# Shaping a minibinder for a Bacillaceae glycoside hydrolase

The target was a glycoside hydrolase family protein from Bacillaceae, possibly a single domain of it.

Target sequence: MTYDEHNPRTKPGSTASVDWTEATIRYALKQEVPPSKILLVIAGYGWDWDTAAGKAKYSSYEELMGQKTKYKAKVQWDSRSQTPHFDYVDEEQHSHQVWFENSDSLRFKLDLVEKYNLRGIGIWRLGLEDPMYWTTIPEKIKVKK

Starting binder: SNGARVLTIKDKDGEEFIYIIDLPDISDEEAEKIAKAAEEAIDAEEAGEAAIVYDEEAKVKFIFEEQ

Predicted structure:
């Protein structure tokens, strides 16, 4: 099953919640795809939704933490999607919602790799991620040597 | 939508692999670059050449789990 239709401009939020990721894995397994034939590609970045302009921009973890600091936003946790997010209002008085990935949300995705014995992972787009990814991954999965 | 994108790729021997793109709406062009990088990474891993593969053009790093 391929999900490539998405309208981030109408509803900010996690685009690949852990629940939907797990459902997708389970569907492939039900179709008798062996776990060793499954790779999980995980985001290392987030989206900044300008709700006034109806636009979304993907951004690096570093950029988003900069916005959090600049606007003194408080990071919140969405327990339904296991995804961090925060809100701010910019200098043009536009309301923004930021939904992103960090080492904490990554742990839930890595739990799926272990739970279902998947072949491995991919991190995209490299260079945009929370630096703590690189200590978290070897803590959570047994990396082939 | 909340759905992950599912793509099918093949190794050099024609064996099918499925990868699940847990990403925001990326372009078809970027998804294709990731798919090509995954094919090369699987080939290298199967050949025993690497278990961690970085593709500079696709900006993706693959990490294979000990089975």
């Amino acid at each position: 099953m391929t999900y490539d239709e998405h309208n981030p401009r109408t509803k900010p939020g996690s685009t690949a919640s852990v629940d939907w990721t797990e459902a997708t894995i389970r569907y492939a397994l039900k179709q008798e795809v062996p776990p060793s034939k499954i790779l999980l590609v995980i985001a290392g970045y987030g989206w900044d939704w300008d709700t006034a302009a109806g636009k979304a921009k993907y951004s690096s973890y570093e950029e988003l933490m900069g916005q959090k600091t600049k606007y003194k936003a408080k990071v919140q946790w969405d327990s339904r999607s296991q995804t961090p997010h925060f809100d701010y209002v910019d200098e043009e008085q536009h309301s923004h919602q930021v939904w992103f990935e960090n080492s904490d949300s990554l742990r839930f995705k890595l739990d799926l790799v272990e739970k279902y014995n998947l072949r491995g992972i991919g991190i995209w787009r490299l260079g945009l991620e929370d630096p703590m990814y690189w200590t978290t991954i070897p803590e959570k999965i047994k990396v082939k040597k | 939508s909340n759905g992950a994108r599912v793509l099918t790729i093949k190794d050099k021997d024609g064996e099918e692999f499925i990868y699940i793109i847990d990403l925001p709406d990326i372009s078809d062009e970027e998804a294709e670059k990731i798919a090509k990088a995954a094919e090369e990474a699987i080939d290298a891993e199967e050949a025993g050449e690497a278990a961690i593969v970085y593709d500079e053009e696709a900006k993706v790093k693959f990490i294979f789990e000990e089975q």

All structures and binding outcomes here were computed rather than measured.

## The first strands and the loops

The first mutant, R5P, replaced a first-strand arginine that had no lasting contact with the target. For this variant, predicted binding strength persisted. Proline made no steady contact either, which probably explains the tolerance. The starting design remained the parent, the best so far and the basis for the next mutant.

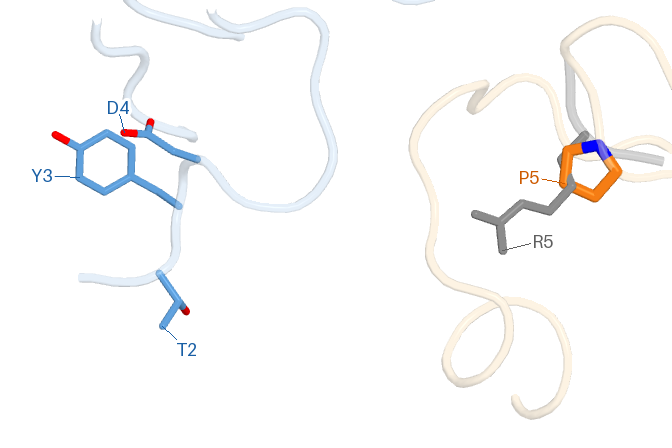
R5P with target T2, Y3 and D4, showing the old side chain in gray, the new one in orange and target residues in blue. In every panel, a dashed line is a polar contact in that particular model; a bond that most other predictions lack is treated as absent in the text.

The binder's second strand was changed by F17K+I18M. F17 had rested against target K37 and R119, and I18 against target V33. No net effect on modelled binding followed. K17 only grazed K37, but M18 reached target K37, L39 and R119, perhaps compensating. Neither change was kept.

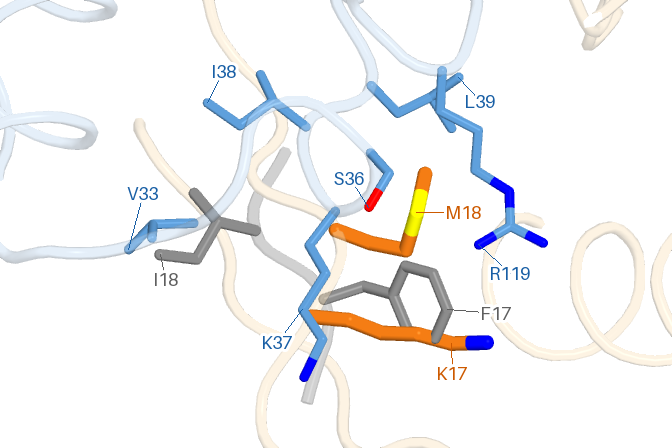
F17K+I18M with target V33, K37, L39 and R119.

N2D+A58G altered loop residues: N2 brushed target T15 and W20, and A58's backbone hydrogen-bonded to target W124. The predicted interface became weaker, and the pair was dropped. D2 had no steady partner, and G58 lost the hydrogen bond. Glycine may have loosened its loop, though neither change was tested alone.

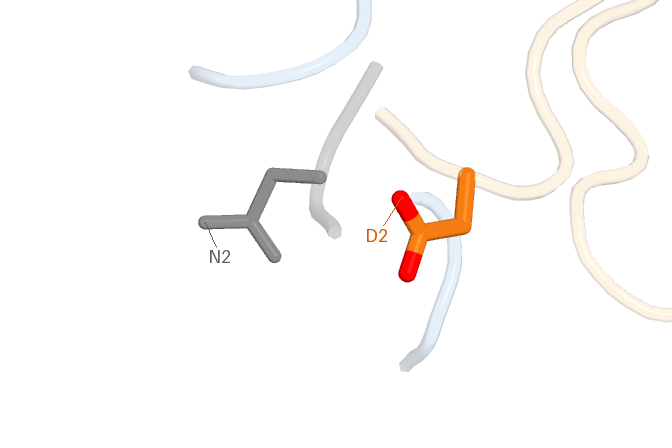
N2D, with the old binder laid onto the new pose and no target residue close enough to draw.

## Around target R119

In S1E+E45Y, the old serine had skimmed target T15, while helix residue E45 formed salt bridges with target R119 and K144. Computed binding strength shrank, so the parent stayed. E1 grazed target W20, and Y45 lay against R119. Losing the salt bridges, along with binder E46's to R119, was a plausible cause.

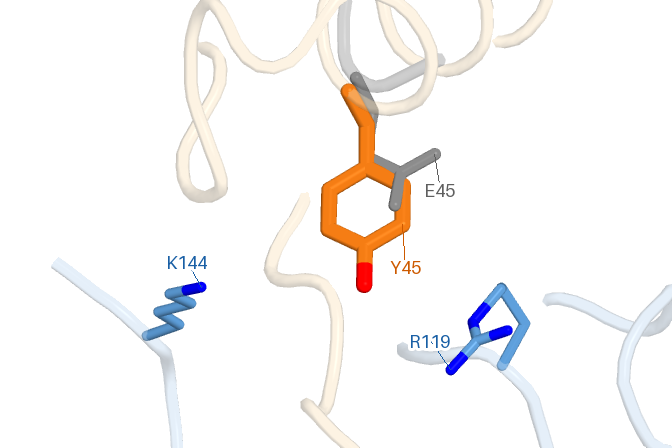
E45Y with target R119 and K144.

The binder was next changed by E65V. This loop glutamate had a backbone hydrogen bond to target R119 and sat near target E114. Predicted binding improved, and the mutant became the parent. V65 kept the bond and nestled against R119, while some second-strand contacts rearranged. A neutral side chain probably relieved repulsion between the glutamates.

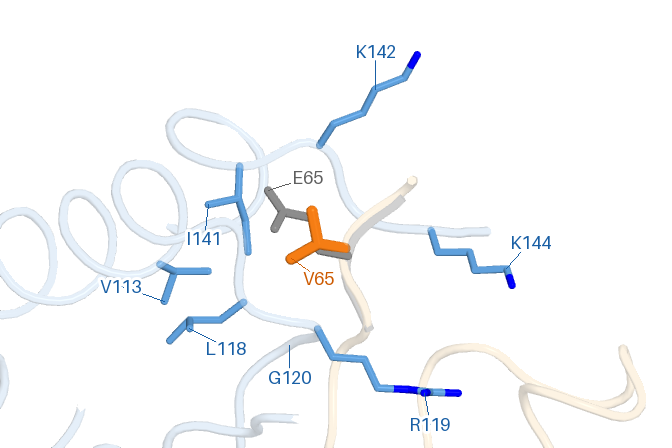
E65V with target V113, R119 and I141.

## The fourth strand and the interface edges

F62V shortened a fourth-strand side chain that lay against target L39 and G122. The modelled interface became neither stronger nor weaker, and F62 stayed. Valine only skimmed target L39, I121 and G122, suggesting that the ring's packing was dispensable.

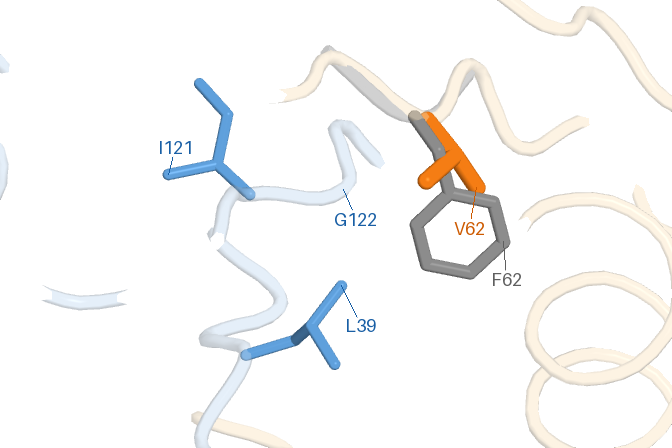
F62V with target L39, I121 and G122.

K61T replaced a lysine that stretched along target L126 and W134. Predicted binding strength held, leaving the parent in place. Threonine gave up that packing but retained the backbone hydrogen bond to target I123, which may be what mattered here.

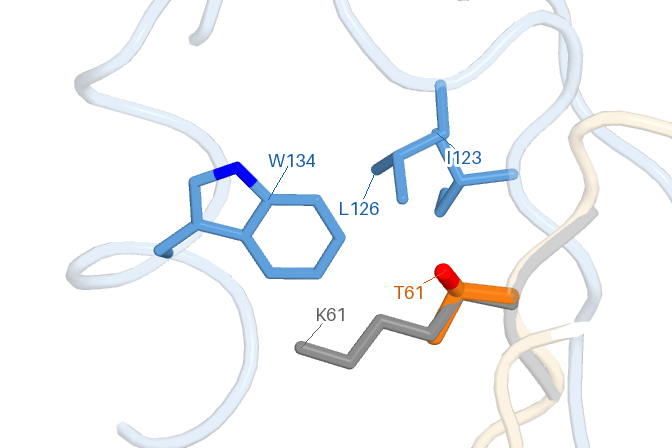
K61T with target I123, L126 and W134.

E66D trimmed a loop residue touching target K142 and K144. It had no net effect on computed binding and was not adopted. Aspartate preserved those contacts and added a salt bridge to K142. Near a chain end, competition from water may leave such a bridge worth little.

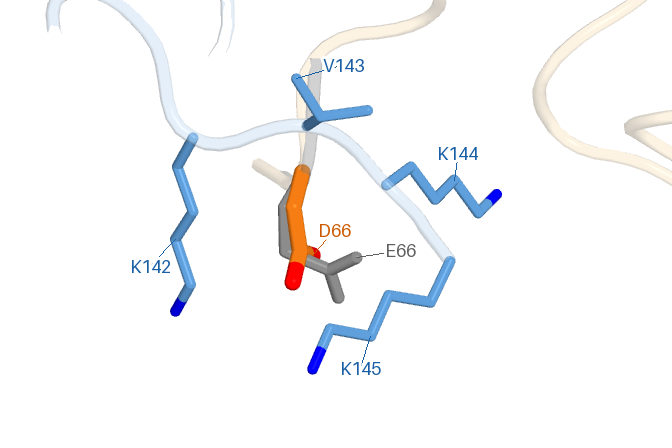
E66D with target K142, V143, K144 and K145.

D22T changed a loop aspartate that, in this parent, only brushed target V41. The predicted interface was about as strong as before, so D22 remained. Threonine grazed target W20 and V41, apparently trading one marginal fit for another.

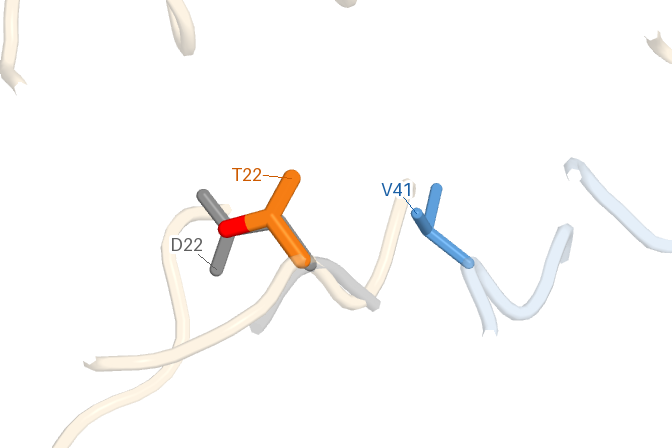
D22T with target V41.

F62Y added a hydroxyl to the ring resting on target L39 and G122. Expected binding strength persisted, and the parent was retained. Tyrosine kept the G122 contact but not the one with L39, again suggesting a forgiving position.

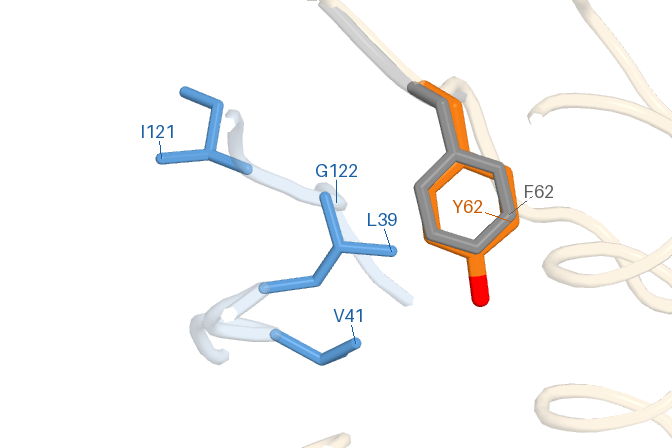
F62Y with target L39, V41, I121 and G122.

A4K+A51L enlarged loop alanines: A4 lightly touched target T24, and A51 sat against target K144 and K145. Predicted binding was impaired, and both changes were discarded. K4 skimmed target W20, A23 and T24, while L51 kept alanine's partners. These contacts did not explain the decline.

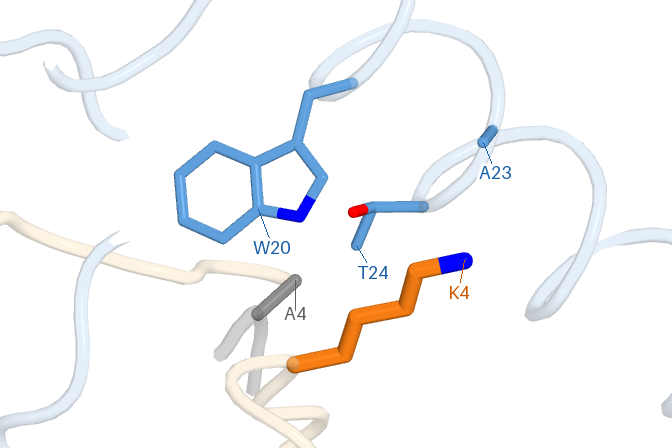
A4K with target W20, A23 and T24.

## From target Y45 and W124 across to R119

L23V+F62V paired the earlier removal of the ring on target L39 and G122 with a change at L23, a loop residue lying against target V41, I42, A43 and Y45. The modelled interface became neither stronger nor weaker, and the parent stood. V23 touched target A43 and W124, while V62 made only glancing contacts. Neither position seemed to need its bulk.

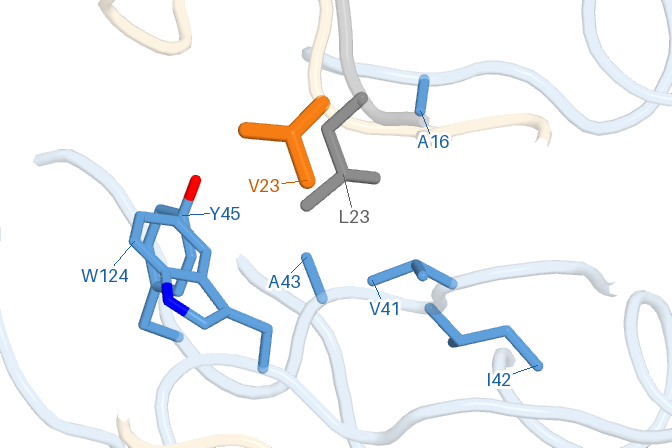
L23V with target V41, I42, A43, Y45 and W124.

E45Q+V60L altered the glutamate paired with target R119 and K144, and a fourth-strand valine seated on target G122 and W124. Predicted binding strength fell, so neither was kept. Q45 offered only a hydrogen bond to R119, and L60 touched W124 but lost G122. As with E45Y, the missing charge was a likely cost, though leucine may also have fitted poorly.

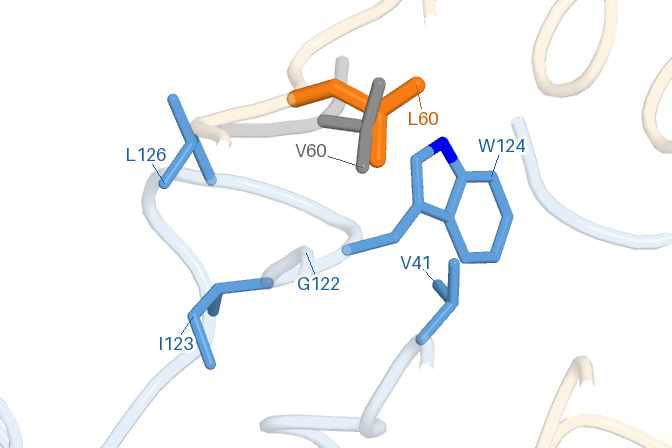
V60L with target G122, I123 and W124.

L23E+F62M changed the leucine beside target A43 and Y45 and the ring on target L39 and G122. No net effect on computed binding followed, and the parent was unchanged. The binder shifted its pose, with E23 hydrogen-bonding to Y45 and touching target W124, while M62 kept the ring's partners. The polar contact may have offset lost hydrophobic packing.

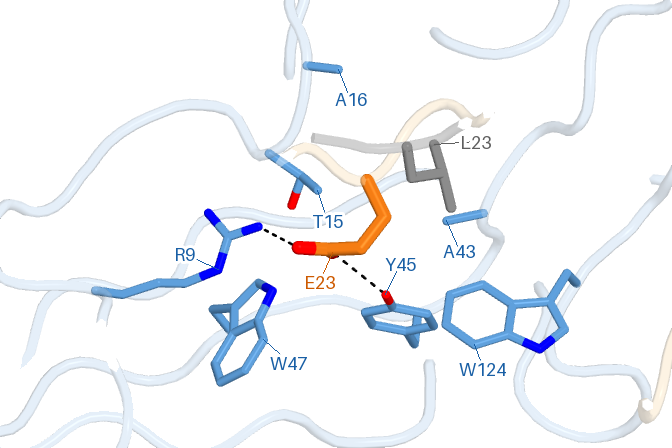
L23E with target R9, A43, Y45 and W124.

I42E+V65Y replaced a helix isoleucine that grazed target L39 and R119, and the valine against R119. The predicted interface became much weaker, and the mutant was set aside. E42 gained a salt bridge to R119 and Y65 reached target V113 and I141, but binder Y19 lost its backbone bonds to target K37 and L39. A charge near hydrophobic L39, a bulky ring at 65, or both may have disturbed the fit.

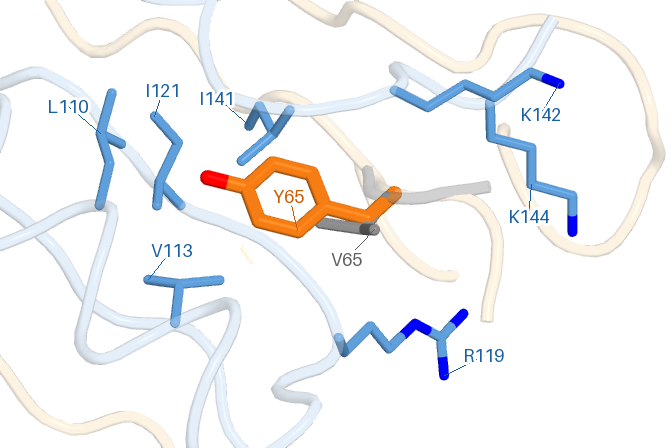
V65Y with target V113, R119 and I141.

L23D+D25N changed the loop after the second strand, where L23 lay against target V41, I42, A43 and Y45, and D25 hydrogen-bonded to target Y45 and W47. Predicted binding strength grew greatly, making this the new parent. D23 hydrogen-bonded to Y45, and N25 settled against target R9. Moving the negative charge may have seated the loop better. Since E23 had also bonded to Y45 without a gain, that bond alone was an unlikely explanation, and neither change could be credited separately.

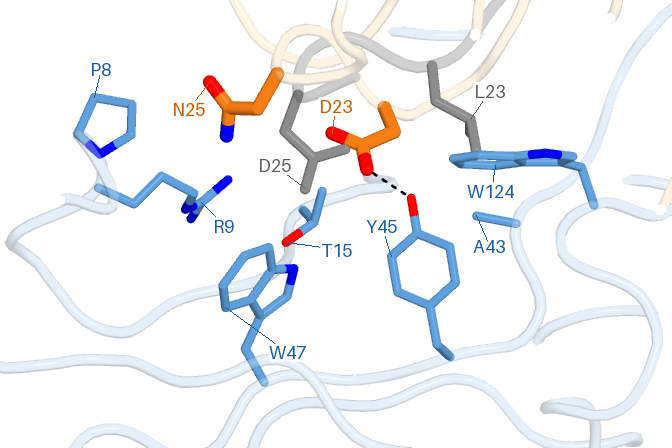
L23D+D25N with target R9, A43, Y45 and W47.

The binder was then changed by I21V+A58I. Second-strand I21 had touched target V41 and W124, and A58's backbone bonded to W124. A large impairment in predicted binding followed, and the parent stayed. V21 no longer reached W124, while I58 kept its bond and pressed against that tryptophan. Binder V60 and F62 also lost contacts, so a gap at 21 or crowding at 58 may have unsettled the surrounding packing.

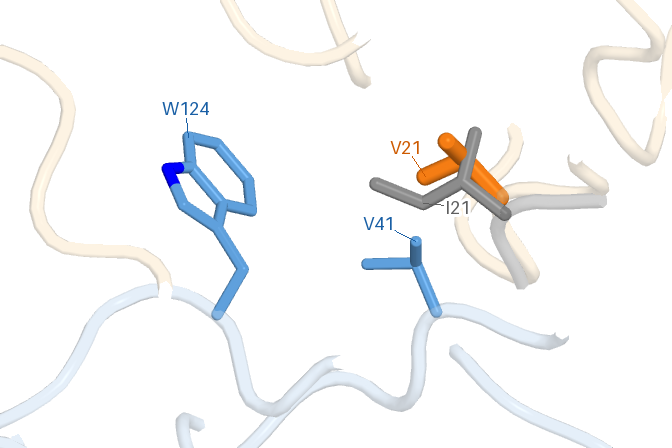
I21V with target V41 and W124.

## The whole interface

The best design overall carried L23D+D25N+E65V and was predicted to bind far better than the start, with a confidently modelled interface.

Final binder: SNGARVLTIKDKDGEEFIYIIDDPNISDEEAEKIAKAAEEAIDAEEAGEAAIVYDEEAKVKFIFVEQ

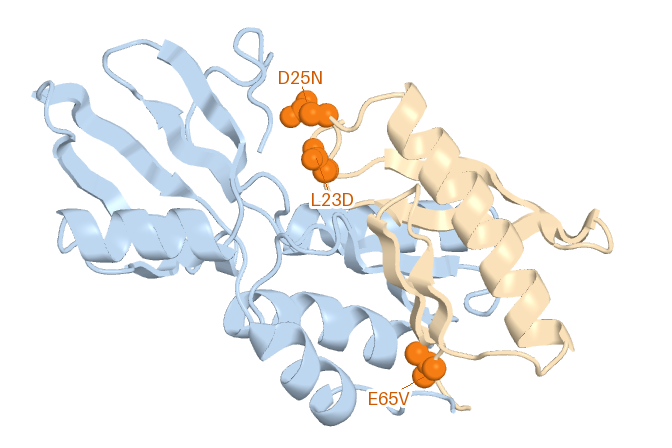
The final complex, with the target in pale blue, the binder in pale orange and the side chains that differ from the start as orange spheres.

The predictions favored a binder that pairs backbone to backbone with the target's strands. Binder I18, I20 and D22 ran along target K37 to V41, and binder K59, K61, I63 and V65 along target R119 to L126. Hydrophobic side chains filled in around this frame, with binder I20 against target T24 and I25, and binder I21, I26, I34 and V60 around target W124.

At the edges, the favored binder had glutamate at 45 for target R119 and K144, a compact neutral residue at 65 near target E114, and the polar pair D23 and N25 facing target Y45 and R9. Binder positions 5, 22, 61, 62 and 66 tolerated the substitutions tried.

The predictions argued against glutamate at 65. Less certainly, because these changes came in pairs, they also disfavored neutralizing binder E45, replacing A58 with glycine or isoleucine, shortening I21, enlarging V60 or the alanines at 4 and 51, and combining a charge at 42 with a large ring at 65.